# Antibody design against a Chthoniobacter response regulator receiver protein

Target, the Chthoniobacter response regulator receiver protein: MHGLKIAVVDDDDLIREVICETVRQSLAGAIVADYVSARQVFHEVETGTVDLLITNCHMPDMDGPTLVRSLRKQKHALPIIMISGSDDARRLGEEAGIDRFVAKHLIHPDLEDSLHALLEKPRAVAH

Starting antibody Fv, numbered sequentially along each chain: VH: QVQLQQPGAELVRPGASVKLSCKASGYKASVGVNNWFKQRPDQGLEWIGRILIYIDKTHYNQKFKDKAILTVDRSSSTAYMQLSSLTSEDSAVYYCTRIVFIKGSDHYMTYWGQGTSVTVSS VL: DVVMTQTPLSLPVSLGDQASISCRSSQTLLYDNGNMNFHWYLQKPGQSPKLLIYKVSTRASGVPDRFSGSGSGTDFTLKISRVEAEDLGVYFCSQTSHPVRTFGGGTKLEIK

The predicted pose of the binder on its target:
């Protein structure tokens, strides 16, 4: 059984590192793949290899809500967490079809809690 | 408001080590990043590295990987940088910074300490 | 490492003049998504650096609109439309698009 693949997209290198390391600490054995652009991650989700997406809201070129709407229009049901500090981001994300919103100033503990809530069943086999 | 307190000056001998402190106050506990910088009058600012506060994950400029060790004490909200094997090239002002995420903004805020002047002299 | 080169090293001005400072990076700072993590700082005498402009053109909180930033790829410019006494000090460019954060050598803005 391979580990969960978590995709993280944020155009800021430092913010993306904080998110990725928080995921790695929270989900032992997860494969964390990071991206600077929404277009890159859109193609990765299309292959069906991504188990959970974490996205920013406001990004150059393609923003998070547009990414989420595009994935949902293509019938991708994967869990999506939006992480943003913007006042309008919760509304924009929820309208686009995210499963959870996390405020950037509350990544700890809200990101960890959201990961566990959305990945409700461990992949461990009963022993 | 976030404030970072650093000692004003340290005088040390060549070959010794020094541990510089950076105490943060005026914020609630959250995910954050402390960066450290070296400033010499003739060479501008250099990034030494960063430490992710809750995770204790470090990332160093390769130039400083054998010179600096970054740690944090969460209970006192204090970040530390230990500099080892000091030479005259280590005489500089050392700044710490704290990056925090602010409610209502998609960009982080960076707060600077006042700097610690390290002088390496026999 | 990305080398950041500022010109001029010293910029003497009269109060009320326009000032222009250039910064060039040795590698492109442009991401595929059009974002550039390029910033300007001002360091006044005896003080730590303060963020002035981030992501090329966005003024930090409390920065007057006489400051403007522009540029793309490798070439960036800071302009001050009317220099005031409080604007004097050393200006640094910086990049955070690459793993090792780097700074320009500084431009001293001073009165003639």
């Amino acid at each position: 059984m391979h580990g969960l693949k978590i995709a993280v997209v944020d155009d800021d290198d430092l913010i993306r590192e904080v998110i990725c390391e928080t995921v790695r600490q929270s989900l032992a054995g997860a494969i964390v793949a990071d991206y600077v652009s929404a277009r890159q991650v859109f193609h990765e989700v299309e292959t069906g290899t991504v188990d959970l997406l974490i996205t920013n809201c406001h990004m150059p070129d393609m923003d998070g809500p547009t990414l989420v709407r595009s994935l949902r229009k293509q019938k991708h049901a994967l869990p999506i967490i939006m992480i943003s500090g913007s006042d309008d981001a919760r509304r924009l994300g929820e309208e686009a079809g995210i499963d959870r919103f996390v405020a950037k100033h509350l990544i700890h503990p809200d990101l960890e809690d959201s990961l566990h809530a959305l990945l409700e069943k461990p992949r461990a086999v009963a022993h | 408001q976030v404030q970072l307190q650093q000692p004003g000056a340290e005088l040390v001998r060549p070959g010794a080590s020094v541990k510089l402190s950076c105490k943060a106050s005026g914020y609630k506990a959250s995910v954050g990043v402390n960066n450290w910088f070296k400033q010499r009058p003739d060479q501008g600012l250099e990034w030494i590295g960063r430490i992710l506060i809750y995770i204790d994950k470090t990332h160093y400029n390769q130039k400083f990987k054998d010179k600096a060790i970054l740690t944090v004490d969460r209970s006192s909200s204090t970040a530390y940088m230990q500099l080892s094997s000091l030479t005259s090239e280590d005489s500089a002002v050392y700044y710490c910074t704290r990056i925090v995420f602010i409610k209502g903004s998609d960009h982080y805020m960076t707060y600077w300490g006042q700097g610690t002047s390290v002088t390496v002299s026999s | 490492d990305v080398v950041m080169t500022q010109t001029p090293l010293s910029l003497p001005v009269s109060l009320g003049d326009q000032a222009s400072i250039s910064c060039r990076s040795s590698q492109t700072l442009l991401y595929d998504n059009g974002n550039m993590n390029f910033h300007w700082y001002l360091q006044k005498p005896g003080q730590s650096p303060k963020l002035l402009i981030y992501k090329v053109s966005t003024r930090a909180s409390g920065v007057p609109d006489r400051f403007s930033g522009s540029g793309s790829g490798t070439d960036f410019t800071l302009k001050i439309s009317r220099v005031e006494a409080e604007d004097l000090g050393v200006y640094f460019c910086s990049q955070t698009s690459h793993p090792v954060r780097t700074f320009g050598g500084g431009t001293k803005l001073e009165i003639k």

All structures and outcomes here were computed predictions of interface quality, untested by experiment.

## Heavy-chain contacts near target His108 and Gly85

In round 1, heavy-chain Tyr54Leu ranked worse than the starting design. The tyrosine in CDR-H2 had rested against target His108, whereas leucine lay against target Gln25, and neighbouring heavy-chain Ile55 lost target Thr22. A flat ring probably suited the histidine better than a branched aliphatic group did.

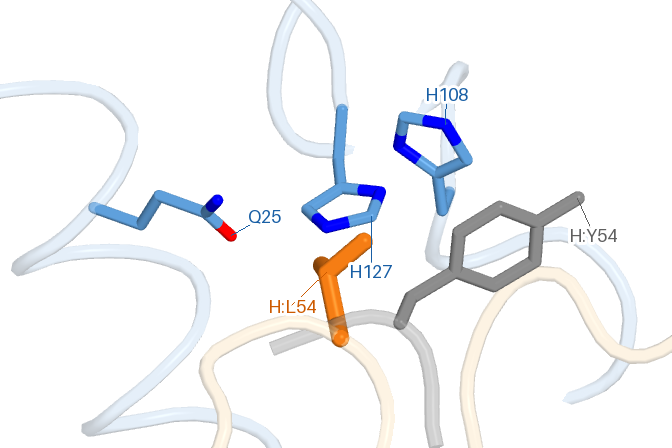
Heavy-chain Tyr54Leu near target Gln25 and His108, with the old side chain gray, the new one orange and target residues blue. Each close-up shows one of several predicted models, with close polar atoms joined by dashes; the discussion ignores those that don't recur across predictions.

Round 2 combined heavy-chain Phe101Lys, Lys103Ser and Tyr108Trp with light-chain Gly34Ile, and ranked far lower. The variant could not be placed reliably on the target. In the parent, heavy-chain Phe101 had covered target Ile15, Lys104 and His105, and Tyr108 had covered target Leu14 and Ile15. Disturbing both rings, and putting a positive charge beside the target's lysine, may have undermined this largely hydrophobic contact.

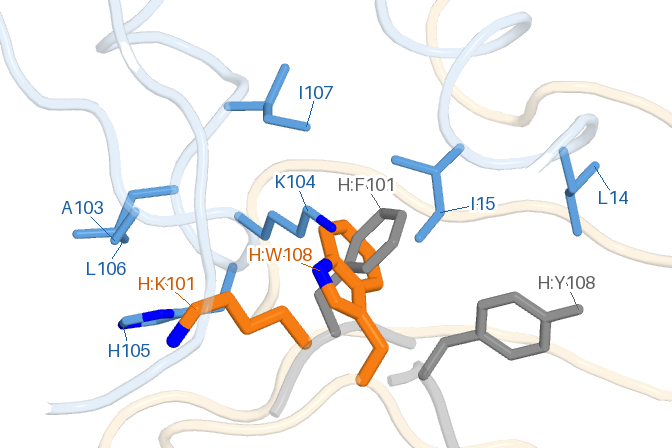
Heavy-chain Phe101Lys and Tyr108Trp, overlaid on the parent's pose, with target Leu14, Ile15, Lys104 and His105.

With heavy-chain Phe101Leu and Lys103Leu in round 3, the modelled interaction became much weaker. Leu103 kept the lysine's contact with target His105. Leu101 still met target Lys104 and His105 but no longer reached Ile15, while heavy-chain Val31 traded target Val18 and Ile107 for Ile15. The shorter reach at 101 was the likelier cause, though it was not tested alone.

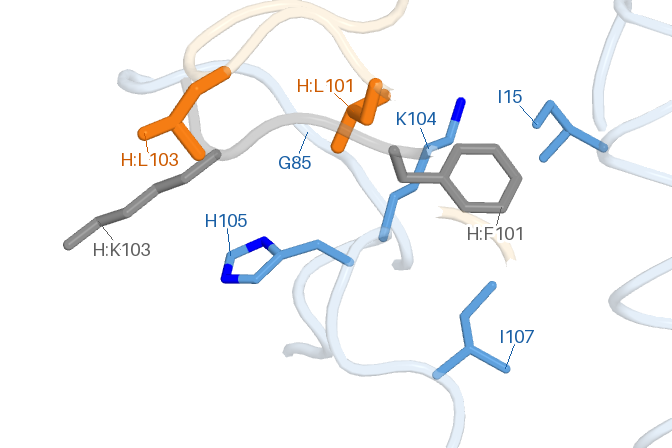
Heavy-chain Phe101Leu and Lys103Leu with target Ile15, Lys104 and His105.

Heavy-chain Gly104Thr, in round 4, was inferior by the score. The glycine in CDR-H3 had formed a backbone hydrogen bond with target Gly85, but threonine only grazed Gly85 and Asp87. Light-chain Asn35 also lost its hydrogen bond to target Asp11. Glycine may have allowed a loop shape or close approach that a side chain hindered.

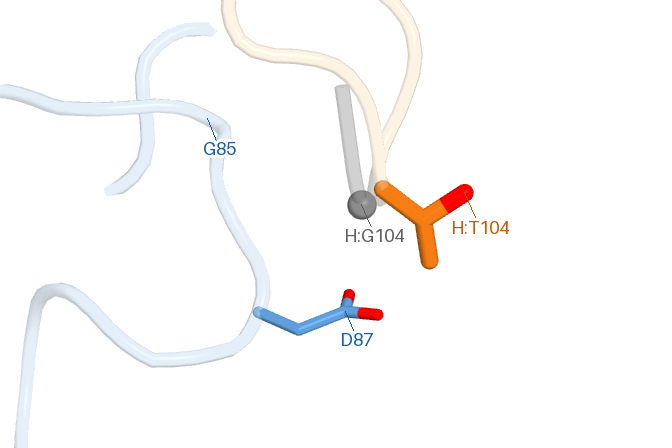
Heavy-chain Gly104Thr beside target Gly85 and Asp87.

## CDR-H3, CDR-H1 and CDR-L1

Round 5 paired heavy-chain Asp106Glu with light-chain Tyr31Asn and ranked better, becoming the parent. Asp106 had hydrogen-bonded to target Ser84 and the Gly85 backbone and formed a salt bridge with target Lys104. The longer glutamate bonded instead to the backbone of target Ser86. Light-chain Asn31 preserved the tyrosine's hydrogen bond to target Asp13, and light-chain Asn33 and Asn35 now bonded to it too. Small amide donors plausibly suited this acidic patch, but neither substitution could be credited separately.

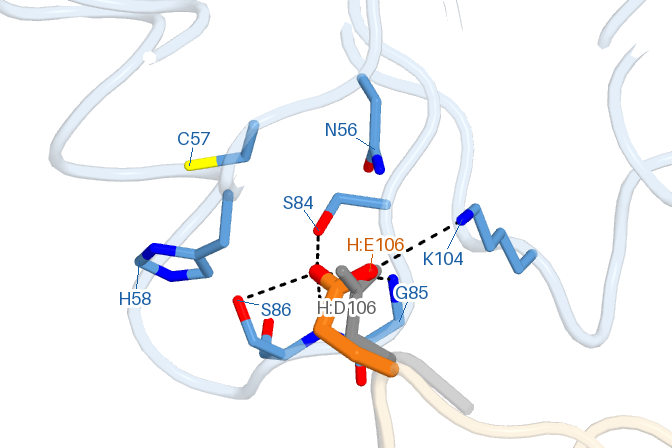
Heavy-chain Asp106Glu with target Ser84, Gly85, Ser86 and Lys104.

In round 6, heavy-chain Ser30Asn, Val31Thr and Tyr108Pro with light-chain Asn35Thr left the ranking about level, and the parent stayed. Asn30, like the serine, bonded to the target backbone around His105 and Ile107, and Thr31 added hydrogen bonds there that valine had lacked. However, Pro108 exchanged target Leu14 and Ile15 for Asp12, and light-chain Thr35 gave up the bonds to target Asp11 and Asp13. Gains and losses may have cancelled.

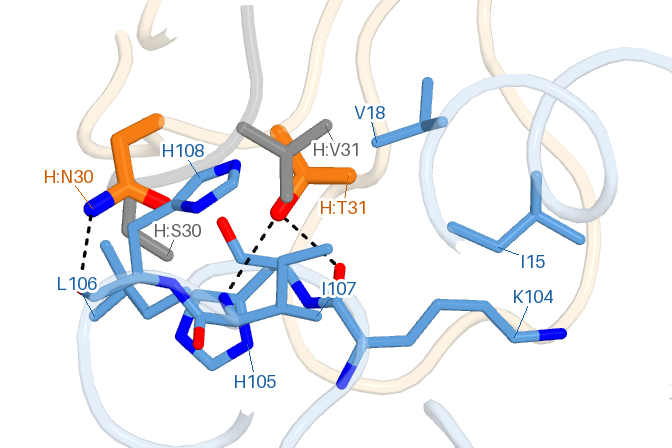
Heavy-chain Ser30Asn and Val31Thr along target Lys104 to His108.

Heavy-chain Ile102Ser and Gly104Leu were expected to reduce affinity in round 7. Both positions touched the target only lightly before and after, so their direct contacts explained little. As in round 4, replacing the glycine may have disturbed the loop, although the change at 102 could also have mattered.

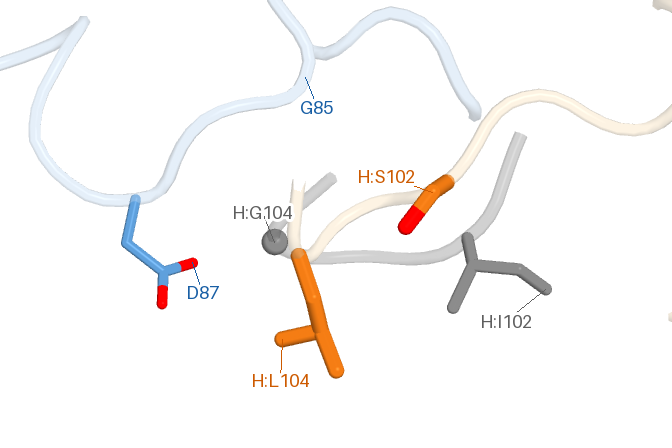
Heavy-chain Ile102Ser and Gly104Leu near target Gly85 and Asp87.

## CDR-H2 and the target helix around Glu21

Round 8 made the single substitution heavy-chain Tyr54His, which ranked higher and was carried forward. Histidine retained the contact with target His108 and added a hydrogen bond to target Thr22, while heavy-chain Phe101 gained target Val18. The imidazole seemed to offer what leucine could not: a flat face together with a well-placed polar atom.

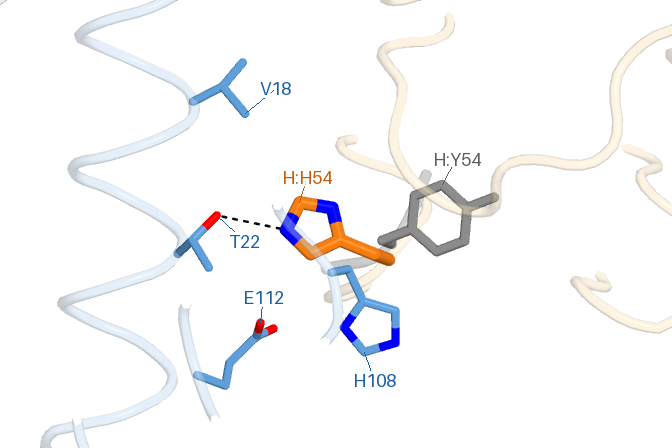
Heavy-chain Tyr54His with target Val18, Thr22 and His108.

Heavy-chain Arg50Glu, Leu52Met, Ile55Met and Phe101Glu together ranked far worse in round 9, and no dependable binding pose emerged. Arg50 had formed a salt bridge with target Glu17, so glutamate there would have faced a like charge. Another glutamate replaced the ring that had covered target Ile15 and Val18. Either could have been damaging, and the methionines, replacing residues that had lain against target Glu21, could not be judged separately.

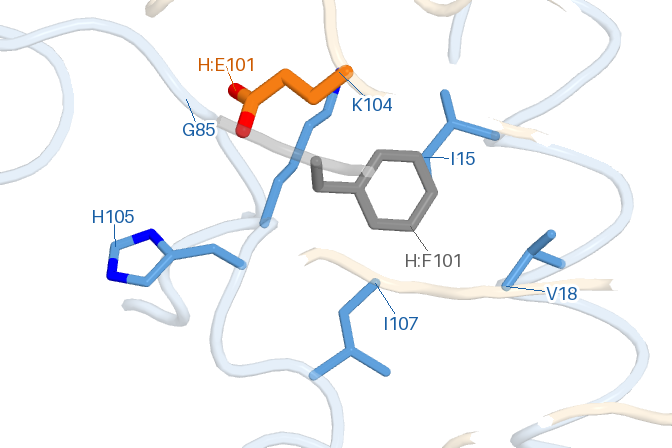
Heavy-chain Phe101Glu with target Ile15, Val18, Lys104 and His105.

In round 10, heavy-chain Val31Leu and His54Asn made the modelled interaction much weaker. Asn54 stayed against target His108 but lacked both the ring and the hydrogen bond to target Thr22. Leu31 pressed on target Val18 and Ile107, which valine had only skimmed, and heavy-chain Phe101 lost Val18. Crowding at 31 and the loss of histidine were both plausible causes.

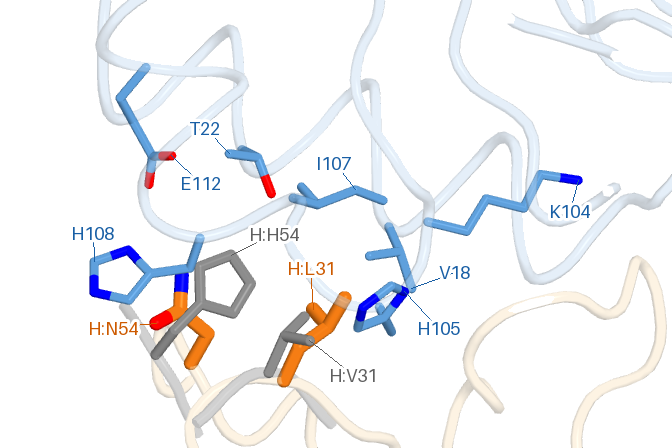
Heavy-chain Val31Leu and His54Asn with target Val18, Thr22, Ile107 and His108.

Round 11 introduced heavy-chain Leu52Phe, Lys103Arg and Ser105Gln with light-chain Lys55Trp, and was inferior by the score. Phe52 met target Glu17 and Val18 in place of Glu21. Arg103 kept target His105, and Gln105 kept the backbone bond to target Gly85. Light-chain Trp55 forfeited a salt bridge with target Asp12, and heavy-chain Glu106 fitted less closely against target Gly85 and Ser86. These losses may have outweighed the new contacts.

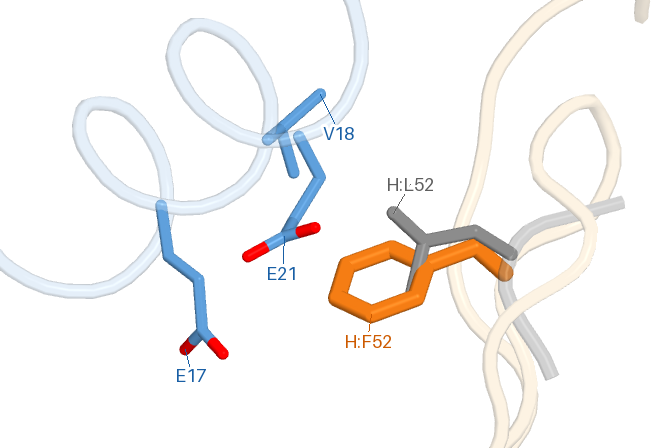
Heavy-chain Leu52Phe with target Glu17, Val18 and Glu21.

## CDR-H3 and its neighbouring loops

Heavy-chain Lys103Pro made no real difference to the ranking in round 12 and was not kept. Proline lay against target His105 as lysine had, suggesting that this contact needed neither a charge nor a long side chain. That pointed further towards Phe101Leu as the problem in round 3.

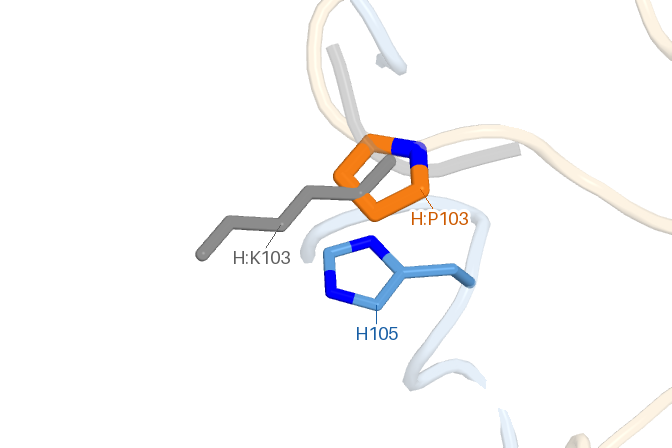
Heavy-chain Lys103Pro beside target His105.

Round 13 joined heavy-chain Ser30Asn, Leu52Ile and Lys57Ser with light-chain Asn35Thr, a set that was expected to enhance affinity and became the parent. Asn30 lay against target His108 and bonded to its backbone, where serine had made only glancing contact. Ile52 kept target Glu21 and added Val18. Ser57 hydrogen-bonded to target Glu21, which the lysine had hardly reached. Light-chain Thr35 lost the bond to the target Asp11 backbone. A closer heavy-chain fit probably accounted for the gain, though no substitution was isolated.

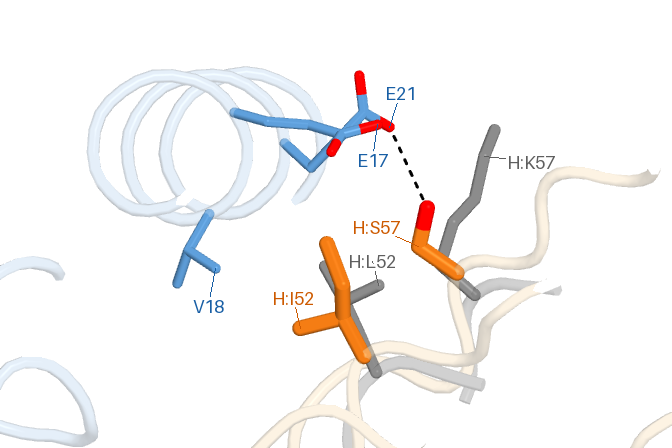
Heavy-chain Leu52Ile and Lys57Ser with target Glu17, Val18 and Glu21.

In round 14, heavy-chain Ile55Val, Phe101Thr, Ile102Pro and Gly104Ser ranked lower. Val55 still touched target Gln25 but lost its hydrogen bond there and the contact with Glu21. Thr101 bonded to the target Lys104 backbone but no longer covered target Ile15 and Val18. Ser104 lost the backbone bond to target Gly85, and Pro102 merely brushed target His105. The pattern again suggested that the phenylalanine and glycine were hard to replace.

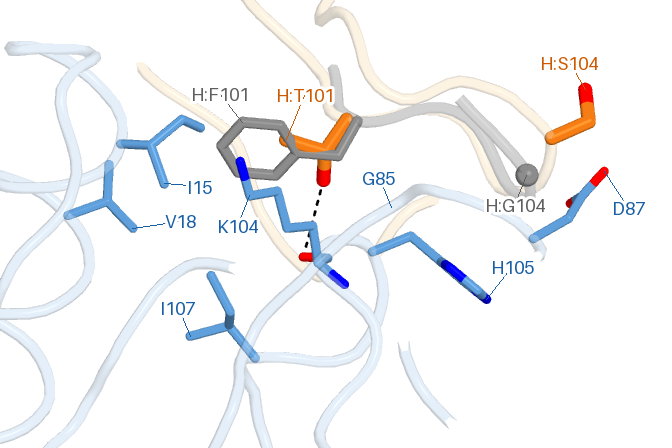
Heavy-chain Phe101Thr and Gly104Ser with target Ile15, Val18, Gly85 and Lys104.

Round 15 tried heavy-chain Ser105Leu, which ranked about the same, so the parent was retained. The hydrogen bond to target Gly85 persisted, as it had with glutamine. Because that bond joined the two backbones, the side chain probably mattered little.

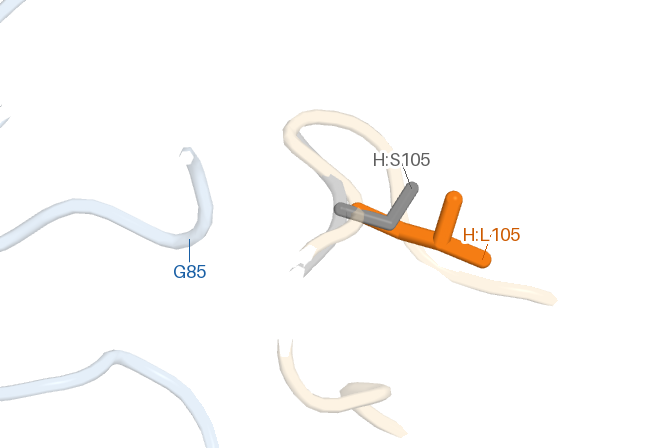
Heavy-chain Ser105Leu beside target Gly85.

## The resulting interface

The best design was the round 13 variant, which ranked far better than the start and had a confidently predicted interface. It carried heavy-chain Ser30Asn, Leu52Ile, Tyr54His, Lys57Ser and Asp106Glu, with light-chain Tyr31Asn and Asn35Thr.

Final sequence: VH: QVQLQQPGAELVRPGASVKLSCKASGYKANVGVNNWFKQRPDQGLEWIGRIIIHIDSTHYNQKFKDKAILTVDRSSSTAYMQLSSLTSEDSAVYYCTRIVFIKGSEHYMTYWGQGTSVTVSS VL: DVVMTQTPLSLPVSLGDQASISCRSSQTLLNDNGTMNFHWYLQKPGQSPKLLIYKVSTRASGVPDRFSGSGSGTDFTLKISRVEAEDLGVYFCSQTSHPVRTFGGGTKLEIK

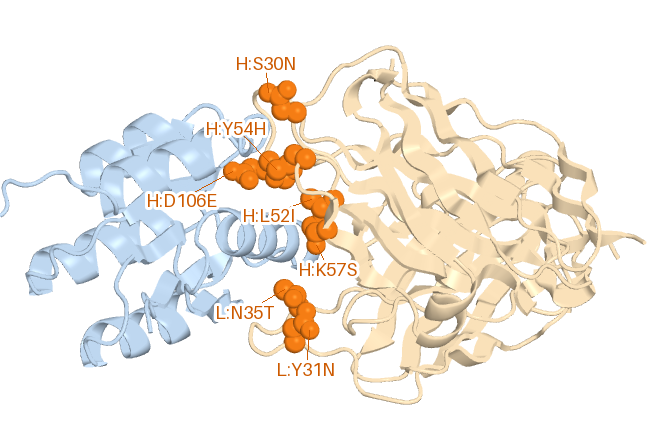
The whole final complex, with the target pale blue, the antibody pale orange and side chains that differ from the start as orange spheres.

The predictions favored hydrophobic cover over target Leu14, Ile15 and Val18, supplied by heavy-chain Val33, Ile52, Ile99, Phe101 and Tyr108. Around that patch they favored matched polar groups: heavy-chain Arg50 against target Glu17, a small hydroxyl at heavy-chain 57 for target Glu21, and light-chain Asn37 bonding to target Asp13. The clearest single gain came from heavy-chain His54, a polar ring spanning target Thr22 and His108, with heavy-chain Asn30 also meeting His108.

At the target's Ser84–Ser86 segment, the predictions favored glycine at heavy-chain 104 and an acid at 106. In the final model, that glutamate bonded to target Ser84 and Ser86 and formed a salt bridge with target Lys104. Heavy-chain 103 and 105 tolerated quite different side chains.

The changes to avoid, by these predictions, were a side chain at heavy-chain 104, loss of the ring at heavy-chain 54, and a smaller or charged residue at heavy-chain 101. An acid facing target Glu17 also looked unfavorable, though both it and the changes at 101 were tried only alongside other substitutions.